Designing a nanobody against the flagellar protein FliS

The surface of FliS covered by this nanobody was largely helical, with leucine, methionine and aromatic side chains lying among polar and acidic ones. The target, from Bacillales, is a chaperone for flagellin.

Target sequence: MAIINPYQTYQQNSVMTASPQELTLMLYSGSVKFIKIAKRAMNDKNFQEKNTNIIKAQNIILELRSTLNSDIDMSTGLEQMYEYMYSRLLEANMKNDLEALEEVETLMTDMRNTWKQAMALARKN

Starting nanobody: QLQLVESGGGLVQAGGSMRLSCAASRNVRGFFMGWHRQAPGKQRELVAKIWSTWKYYADSVKGRFTISRDNTKNTVYLQMNSLKVEDTAVYYCAADDFPIQAIYWGQGTQVTVSS

The predicted pose of the binder on its target:
């Protein structure tokens, strides 16, 4: 299954094909990176760069949502939180709301760290 | 294995307050923690959920209920204020381990709101 976005193209150039779990980790990490760039751009009043990087982060959220299994109760919580983060990023972009960017950055960072820990535990099993 | 034990339920008059607790048998920092409820003859419904700094509330409880957690005690709380008769239900604690897609449920605690 091919994921068509800049992050997947980046992975396809790797020496080894990344596992689905590694791809997810890279998506979380990429979103954090784009949000950090958008925060700096907002502070510098570089509104074109801000807009570009917020949209890149939103596209990663859409990709993460597309991987959800709607038949599992787990999907309800993740879908709601991804939708929340997408909406906060939209508000941040429209209103130049730095605190909204920081909130999404915190959530994505926590998800990345949680996912990384789960990958480490799975390797022990 | 994760075990969840609810406490704090009971009988309360309409307009009153009650605080539910959910003690986890181990660290749940990485879990979506939540409260669900099931009234007699109804389907179980999500009431509130918490992850990191994010909180979610069902429309029927917004402004009246507050979810919080204390990771040092592996405990999640539901503060219920301005209780109504329609809040009467068995309340269940749930823990979602989102990377492995596993859900753990508590045994439930009865909340009864009298008019």

Residues are numbered sequentially along each chain, without an antibody numbering scheme. All structures and outcomes here were computed, and none was tested experimentally.

At the start, the binder's Phe32 in CDR1 rested on target Gly77, Leu78 and Met81. In CDR2, Trp51 and Trp54 also met target Met81, Ser52 hydrogen-bonded to target Asp110, and Tyr56 lay against target Gln80. From CDR3, Phe98 and Pro99 reached target Thr114 and Trp115. Each trial mutated the best design so far, the incumbent, and was compared with it.

Trial 1. P99Y was predicted to be helpful. The proline in CDR3 had touched target Thr114, Trp115 and Ala118. Tyrosine gave up Thr114 but kept the others and extended to Gln21 and Met119, suggesting that its large ring covered this mostly nonpolar patch more fully. This design became the incumbent.

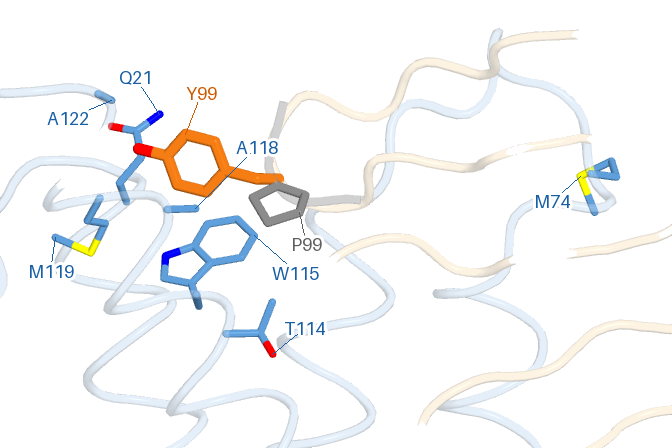
P99Y, with the old side chain gray, the new one orange and target residues, including Gln21, Trp115, Ala118 and Met119, blue. Here and below, any dashes link polar atoms that lie close in one sampled model; the description keeps to bonds found in a majority of the models.

Trial 2. F32M+Y99R ranked worse and was dropped. Methionine at binder position 32 kept the phenylalanine's contacts, and binder Tyr56 regained a contact with target Gln80. Arginine, however, lost target Gln21 and Met119 while picking up Thr114. A flexible, charged chain may have suited that patch poorly, though the effects of the two mutations could not be separated.

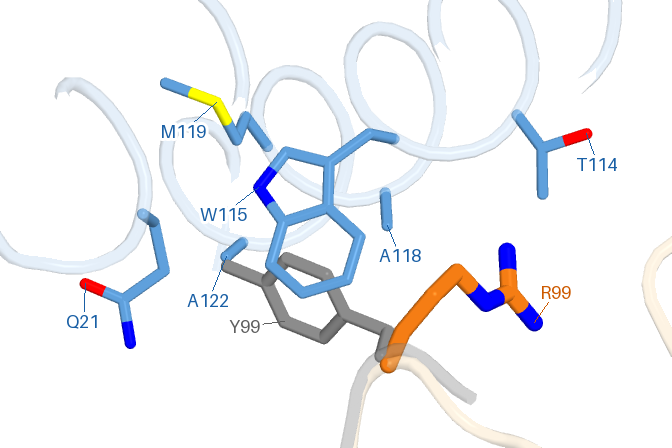
Y99R beside target Gln21, Thr114, Trp115, Ala118 and Met119.

Trial 3. With F32Y+Y99V, the modelled interaction got much weaker. Tyrosine at position 32 lost target Met81, perhaps because its hydroxyl was awkward in nonpolar surroundings, and the short valine reached only target Trp115 and Ala118. A new contact between binder Ile103 and target Thr76 did not compensate, and neither mutation was kept.

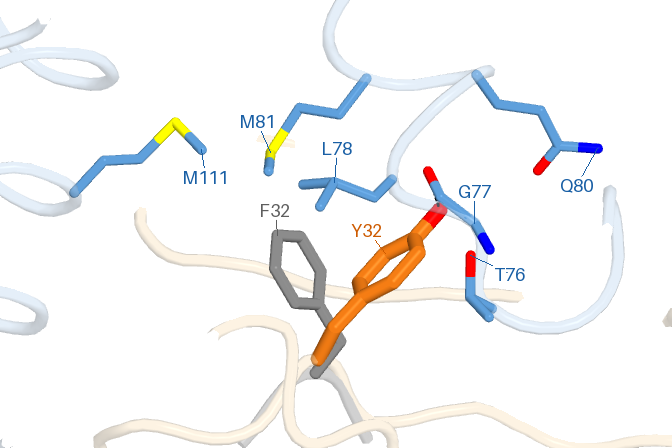
F32Y near target Gly77, Leu78 and Met81.

Trial 4. D96H was predicted to be harmless, ranking about level with the incumbent, which stayed. The CDR3 aspartate had touched target Thr76 and hydrogen-bonded to the backbone of Gly77. Histidine lost that bond and lay against Thr76 and Leu78. Binder Lys49 and Ile103 also met Thr76, while Phe32 left Gly77, so gains and losses may have cancelled.

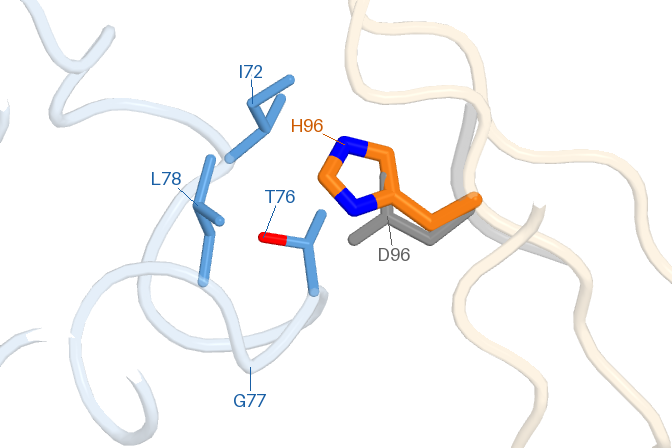
D96H with target Thr76, Gly77 and Leu78.

Trial 5. Y99V, this time alone, underperformed in silico. Valine held on to target Trp115 and Ala118 but fell short of Gln21 and Met119, so nonpolar character without reach appeared insufficient. The setback was smaller than in trial 3, implying that F32Y had added a cost there. Tyr99 remained.

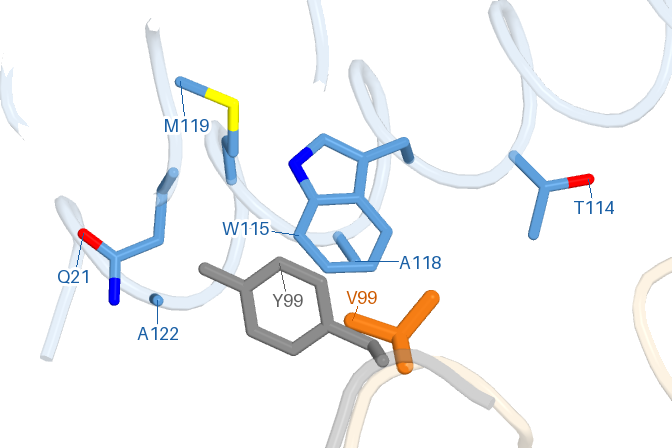
Y99V alongside target Gln21, Trp115, Ala118 and Met119.

Trial 6. W51I was computed to be unfavorable and was set aside. The CDR2 tryptophan had covered target Met81, Met111 and Thr114, whereas isoleucine left Thr114 and added Gly77 and Leu78. Binder Phe32 shifted too, trading target Gly77 and Met81 for Met111 and Thr114. Replacing a flat ring with a branched chain seemed to rearrange the local packing into a poorer fit.

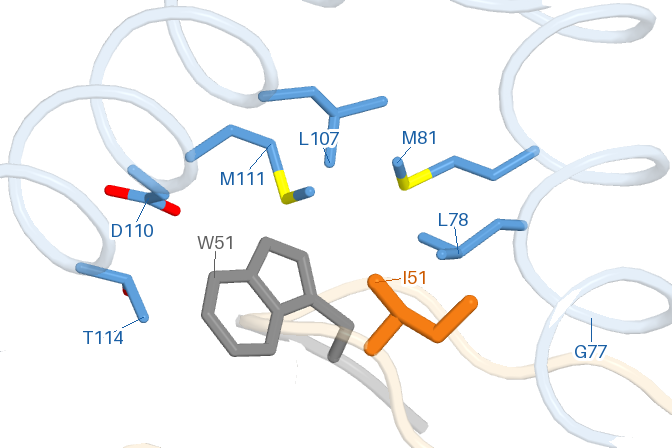
W51I among target Gly77, Leu78, Met81, Met111 and Thr114.

Trial 7. W54A+Y99Q ranked far worse, leaving the incumbent in place. Binder Trp54 had spanned target Gln80, Met81, Tyr84 and Leu107, while Tyr99 had covered the patch around target Trp115. The variant could not be placed reliably on FliS, so its contacts were unknown. Losing both rings plausibly removed too much buried surface, but neither mutation could be blamed individually.

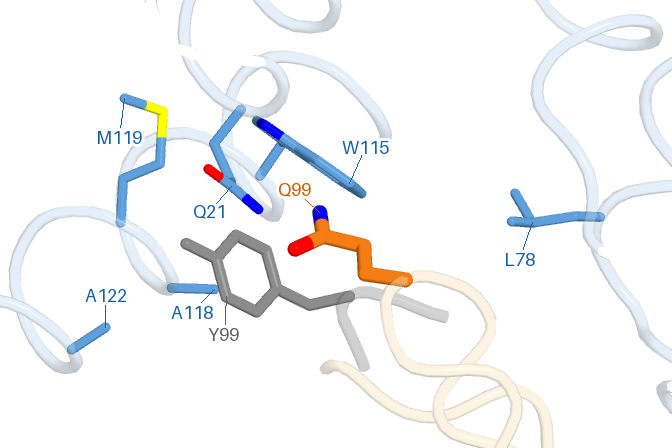
Y99Q, with the variant laid onto the earlier design's pose, near target Gln21, Trp115, Ala118 and Met119.

Trial 8. D96E left the modelled interaction essentially unchanged. Although longer than aspartate, glutamate preserved both the contact with target Thr76 and the hydrogen bond to the Gly77 backbone. Binder Lys49 gained a hydrogen bond to target Gln80 without evident benefit, and the incumbent kept Asp96.

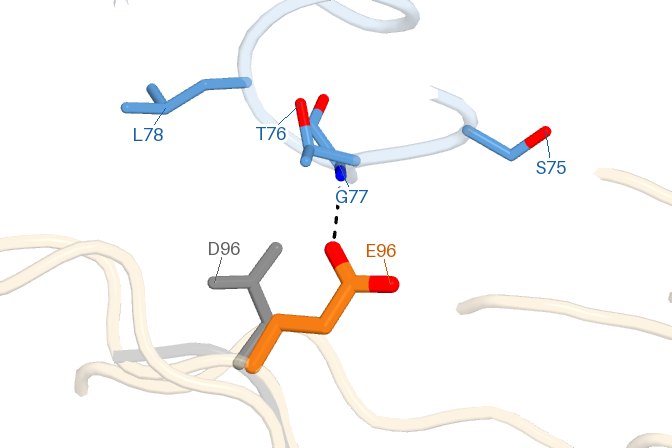
D96E next to target Ser75, Thr76, Gly77 and Leu78.

Trial 9. S52R+Y99V was predicted to be harmful and was discarded. In CDR2, arginine exchanged the serine's hydrogen bond to target Asp110 for one to Thr114. Valine again missed target Gln21 and Met119, and binder Ile103 picked up target Thr76. Since Y99V had already ranked worse alone, the effect of the arginine remained unclear.

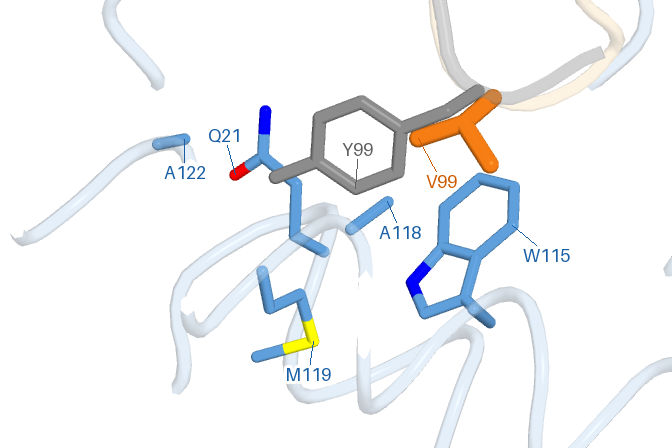
Y99V with target Gln21, Trp115, Ala118, Met119 and Ala122.

Trial 10. D96K made the modelled interaction weaker. Lysine lost target Thr76 and the bond to Gly77 and only grazed Ser75, although binder Tyr56 met target Gln80. Histidine had also lacked that bond without penalty, so the likelier problem was lysine's positive charge or its failure to stay against this stretch of FliS. Asp96 was retained.

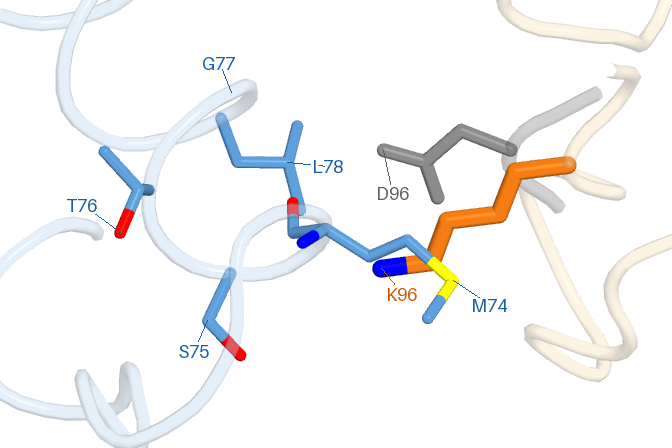
D96K near target Ser75, Thr76 and Gly77.

Trial 11. W51F outperformed the incumbent in silico. Phenylalanine kept target Met81 and Met111 and touched Asp110 in place of Thr114, while binder Tyr56 settled against target Gln80. Aromatic rings often pair well with methionine, and the smaller ring may have fitted this space more comfortably than tryptophan. The new incumbent carried W51F+P99Y.

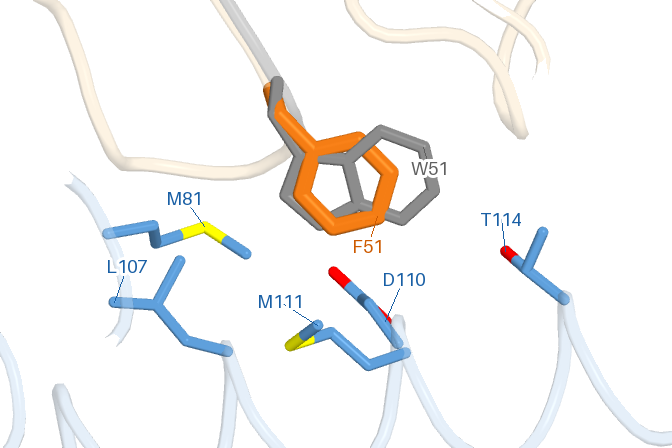
W51F among target Met81, Asp110, Met111 and Thr114.

Trial 12. W54I was computed to be strongly unfavorable and was not adopted. Isoleucine at this CDR2 position still met target Met81, Tyr84 and Leu107, and even added Glu103, but both it and binder Tyr56 lost Gln80. A small branched side chain could evidently touch many of the same neighbors, yet probably could not cover them as the broad tryptophan ring had.

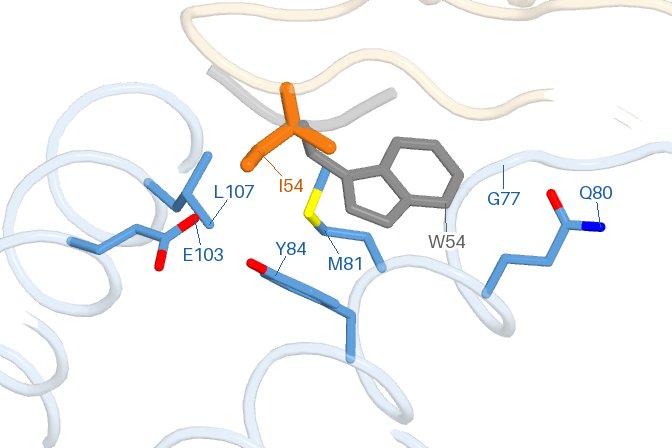
W54I beside target Gln80, Met81, Tyr84, Glu103 and Leu107.

Trial 13. With Y56N+I103T, the modelled interaction got stronger. In CDR2, asparagine replaced the tyrosine's packing against target Gln80 with a hydrogen bond. In CDR3, position 103 stayed peripheral, brushing target Met74 instead of Ser75. Binder Asp96 moved from target Thr76 to Met74, and binder Lys49 lost a hydrogen bond to the Ser75 backbone. The pairing of amides at Gln80 was a plausible source of the gain, but neither mutation was tried alone. Both joined the incumbent.

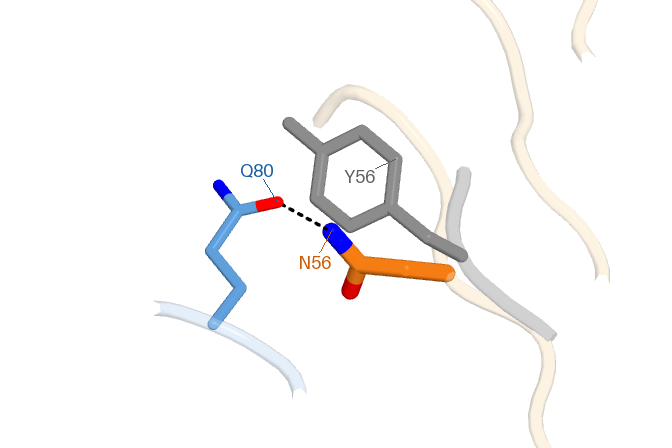
Y56N with target Gln80.

Trial 14. W54M ranked far worse. Methionine retained only target Met81, giving up Gln80, Tyr84 and Leu107. As with isoleucine, a nonpolar side chain did not substitute for tryptophan, which pointed to a need for a wide, rigid surface here. The binder kept Trp54.

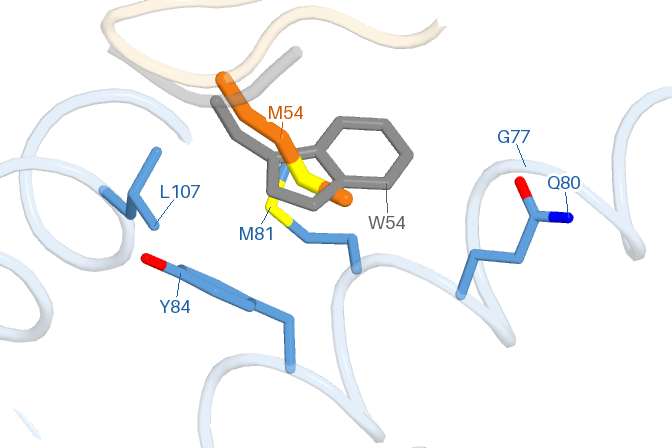
W54M near target Gln80, Met81, Tyr84 and Leu107.

Trial 15. F51L was predicted to be very harmful and was rejected. Leucine stayed on target Met81 and Met111 but lost Asp110, and binder Phe98 parted from target Tyr28. These modest changes did not fully explain so large a drop. Together with W51I, though, the result suggested that position 51 preferred an aromatic ring to a branched aliphatic chain.

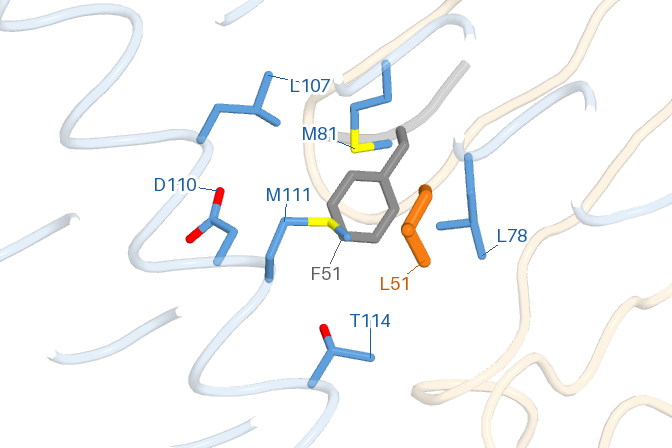
F51L alongside target Met81, Asp110 and Met111.

Trial 16. Y99H underperformed in silico. In the incumbent, tyrosine stretched across target Gln21, Trp115, Ala118, Met119 and Ala122, whereas histidine reached just Trp115 and Ala118, as valine had. Binder Phe98 and Gln101 gained contact with target Met74 without making up the difference. A smaller, more polar ring apparently covered too little, and Tyr99 stayed.

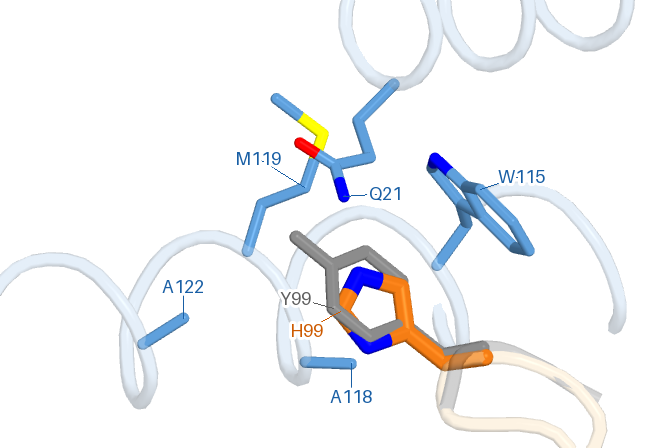
Y99H beside target Gln21, Trp115, Ala118, Met119 and Ala122.

Trial 17. F51S+T103N was computed to be highly unfavorable, and the incumbent stood. No dependable binding arrangement emerged, so new contacts could not be read. Binder Phe51 had nestled against target Met81, Asp110 and Met111, while Thr103 had only skimmed Met74. That made the small, polar serine the likelier cause, although this trial did not isolate it.

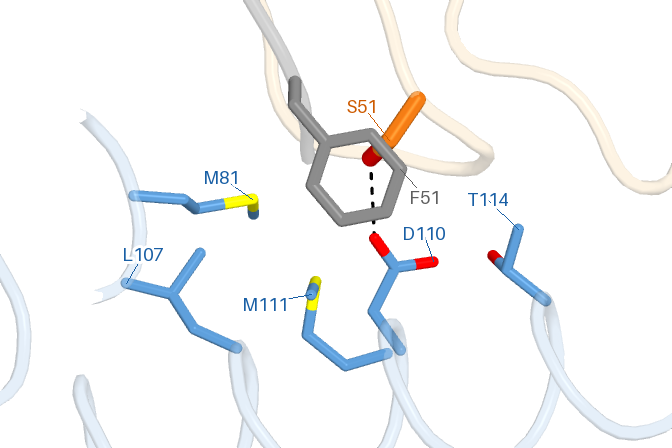
F51S with target Met81, Asp110 and Met111.

The best design overall came from trial 13 and carried W51F+Y56N+P99Y+I103T. It ranked far better than the starting nanobody, and its interface was predicted with confidence.

Final nanobody: QLQLVESGGGLVQAGGSMRLSCAASRNVRGFFMGWHRQAPGKQRELVAKIFSTWKNYADSVKGRFTISRDNTKNTVYLQMNSLKVEDTAVYYCAADDFYIQATYWGQGTQVTVSS

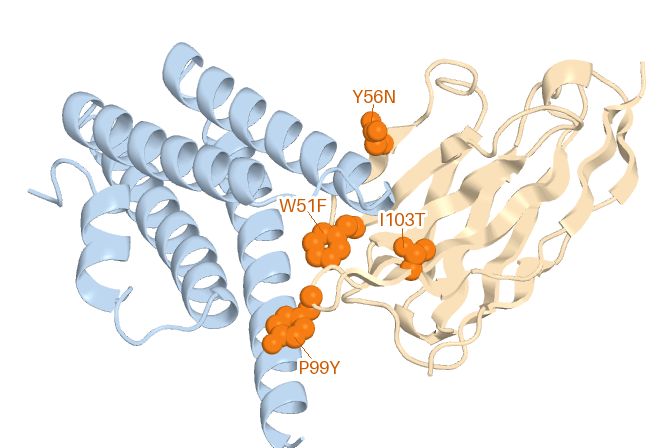
The whole final complex, with FliS pale blue, the nanobody pale orange and the side chains that differ from the start as orange spheres.

On this face of FliS, the predictions favored aromatic side chains sized to their sites. Binder position 54 did best with tryptophan across target Gln80, Met81, Tyr84 and Leu107, position 51 with phenylalanine against target Met81 and Met111, and position 99 with tyrosine reaching past target Trp115 to Gln21 and Met119. Binder Phe32 and Phe98 completed the nonpolar contact around target Leu78 and Met111, although Phe32 was never mutated alone and Phe98 was never varied.

Around those rings, the favored design used small polar residues, with binder Ser52 hydrogen-bonded to target Asp110 and Asn56, introduced together with Thr103, bonded to target Gln80. Binder position 96 tolerated aspartate, glutamate or histidine. The predictions argued against lysine there, against smaller side chains at 99, and above all against giving up the rings at 51 and 54, even for other hydrophobic residues.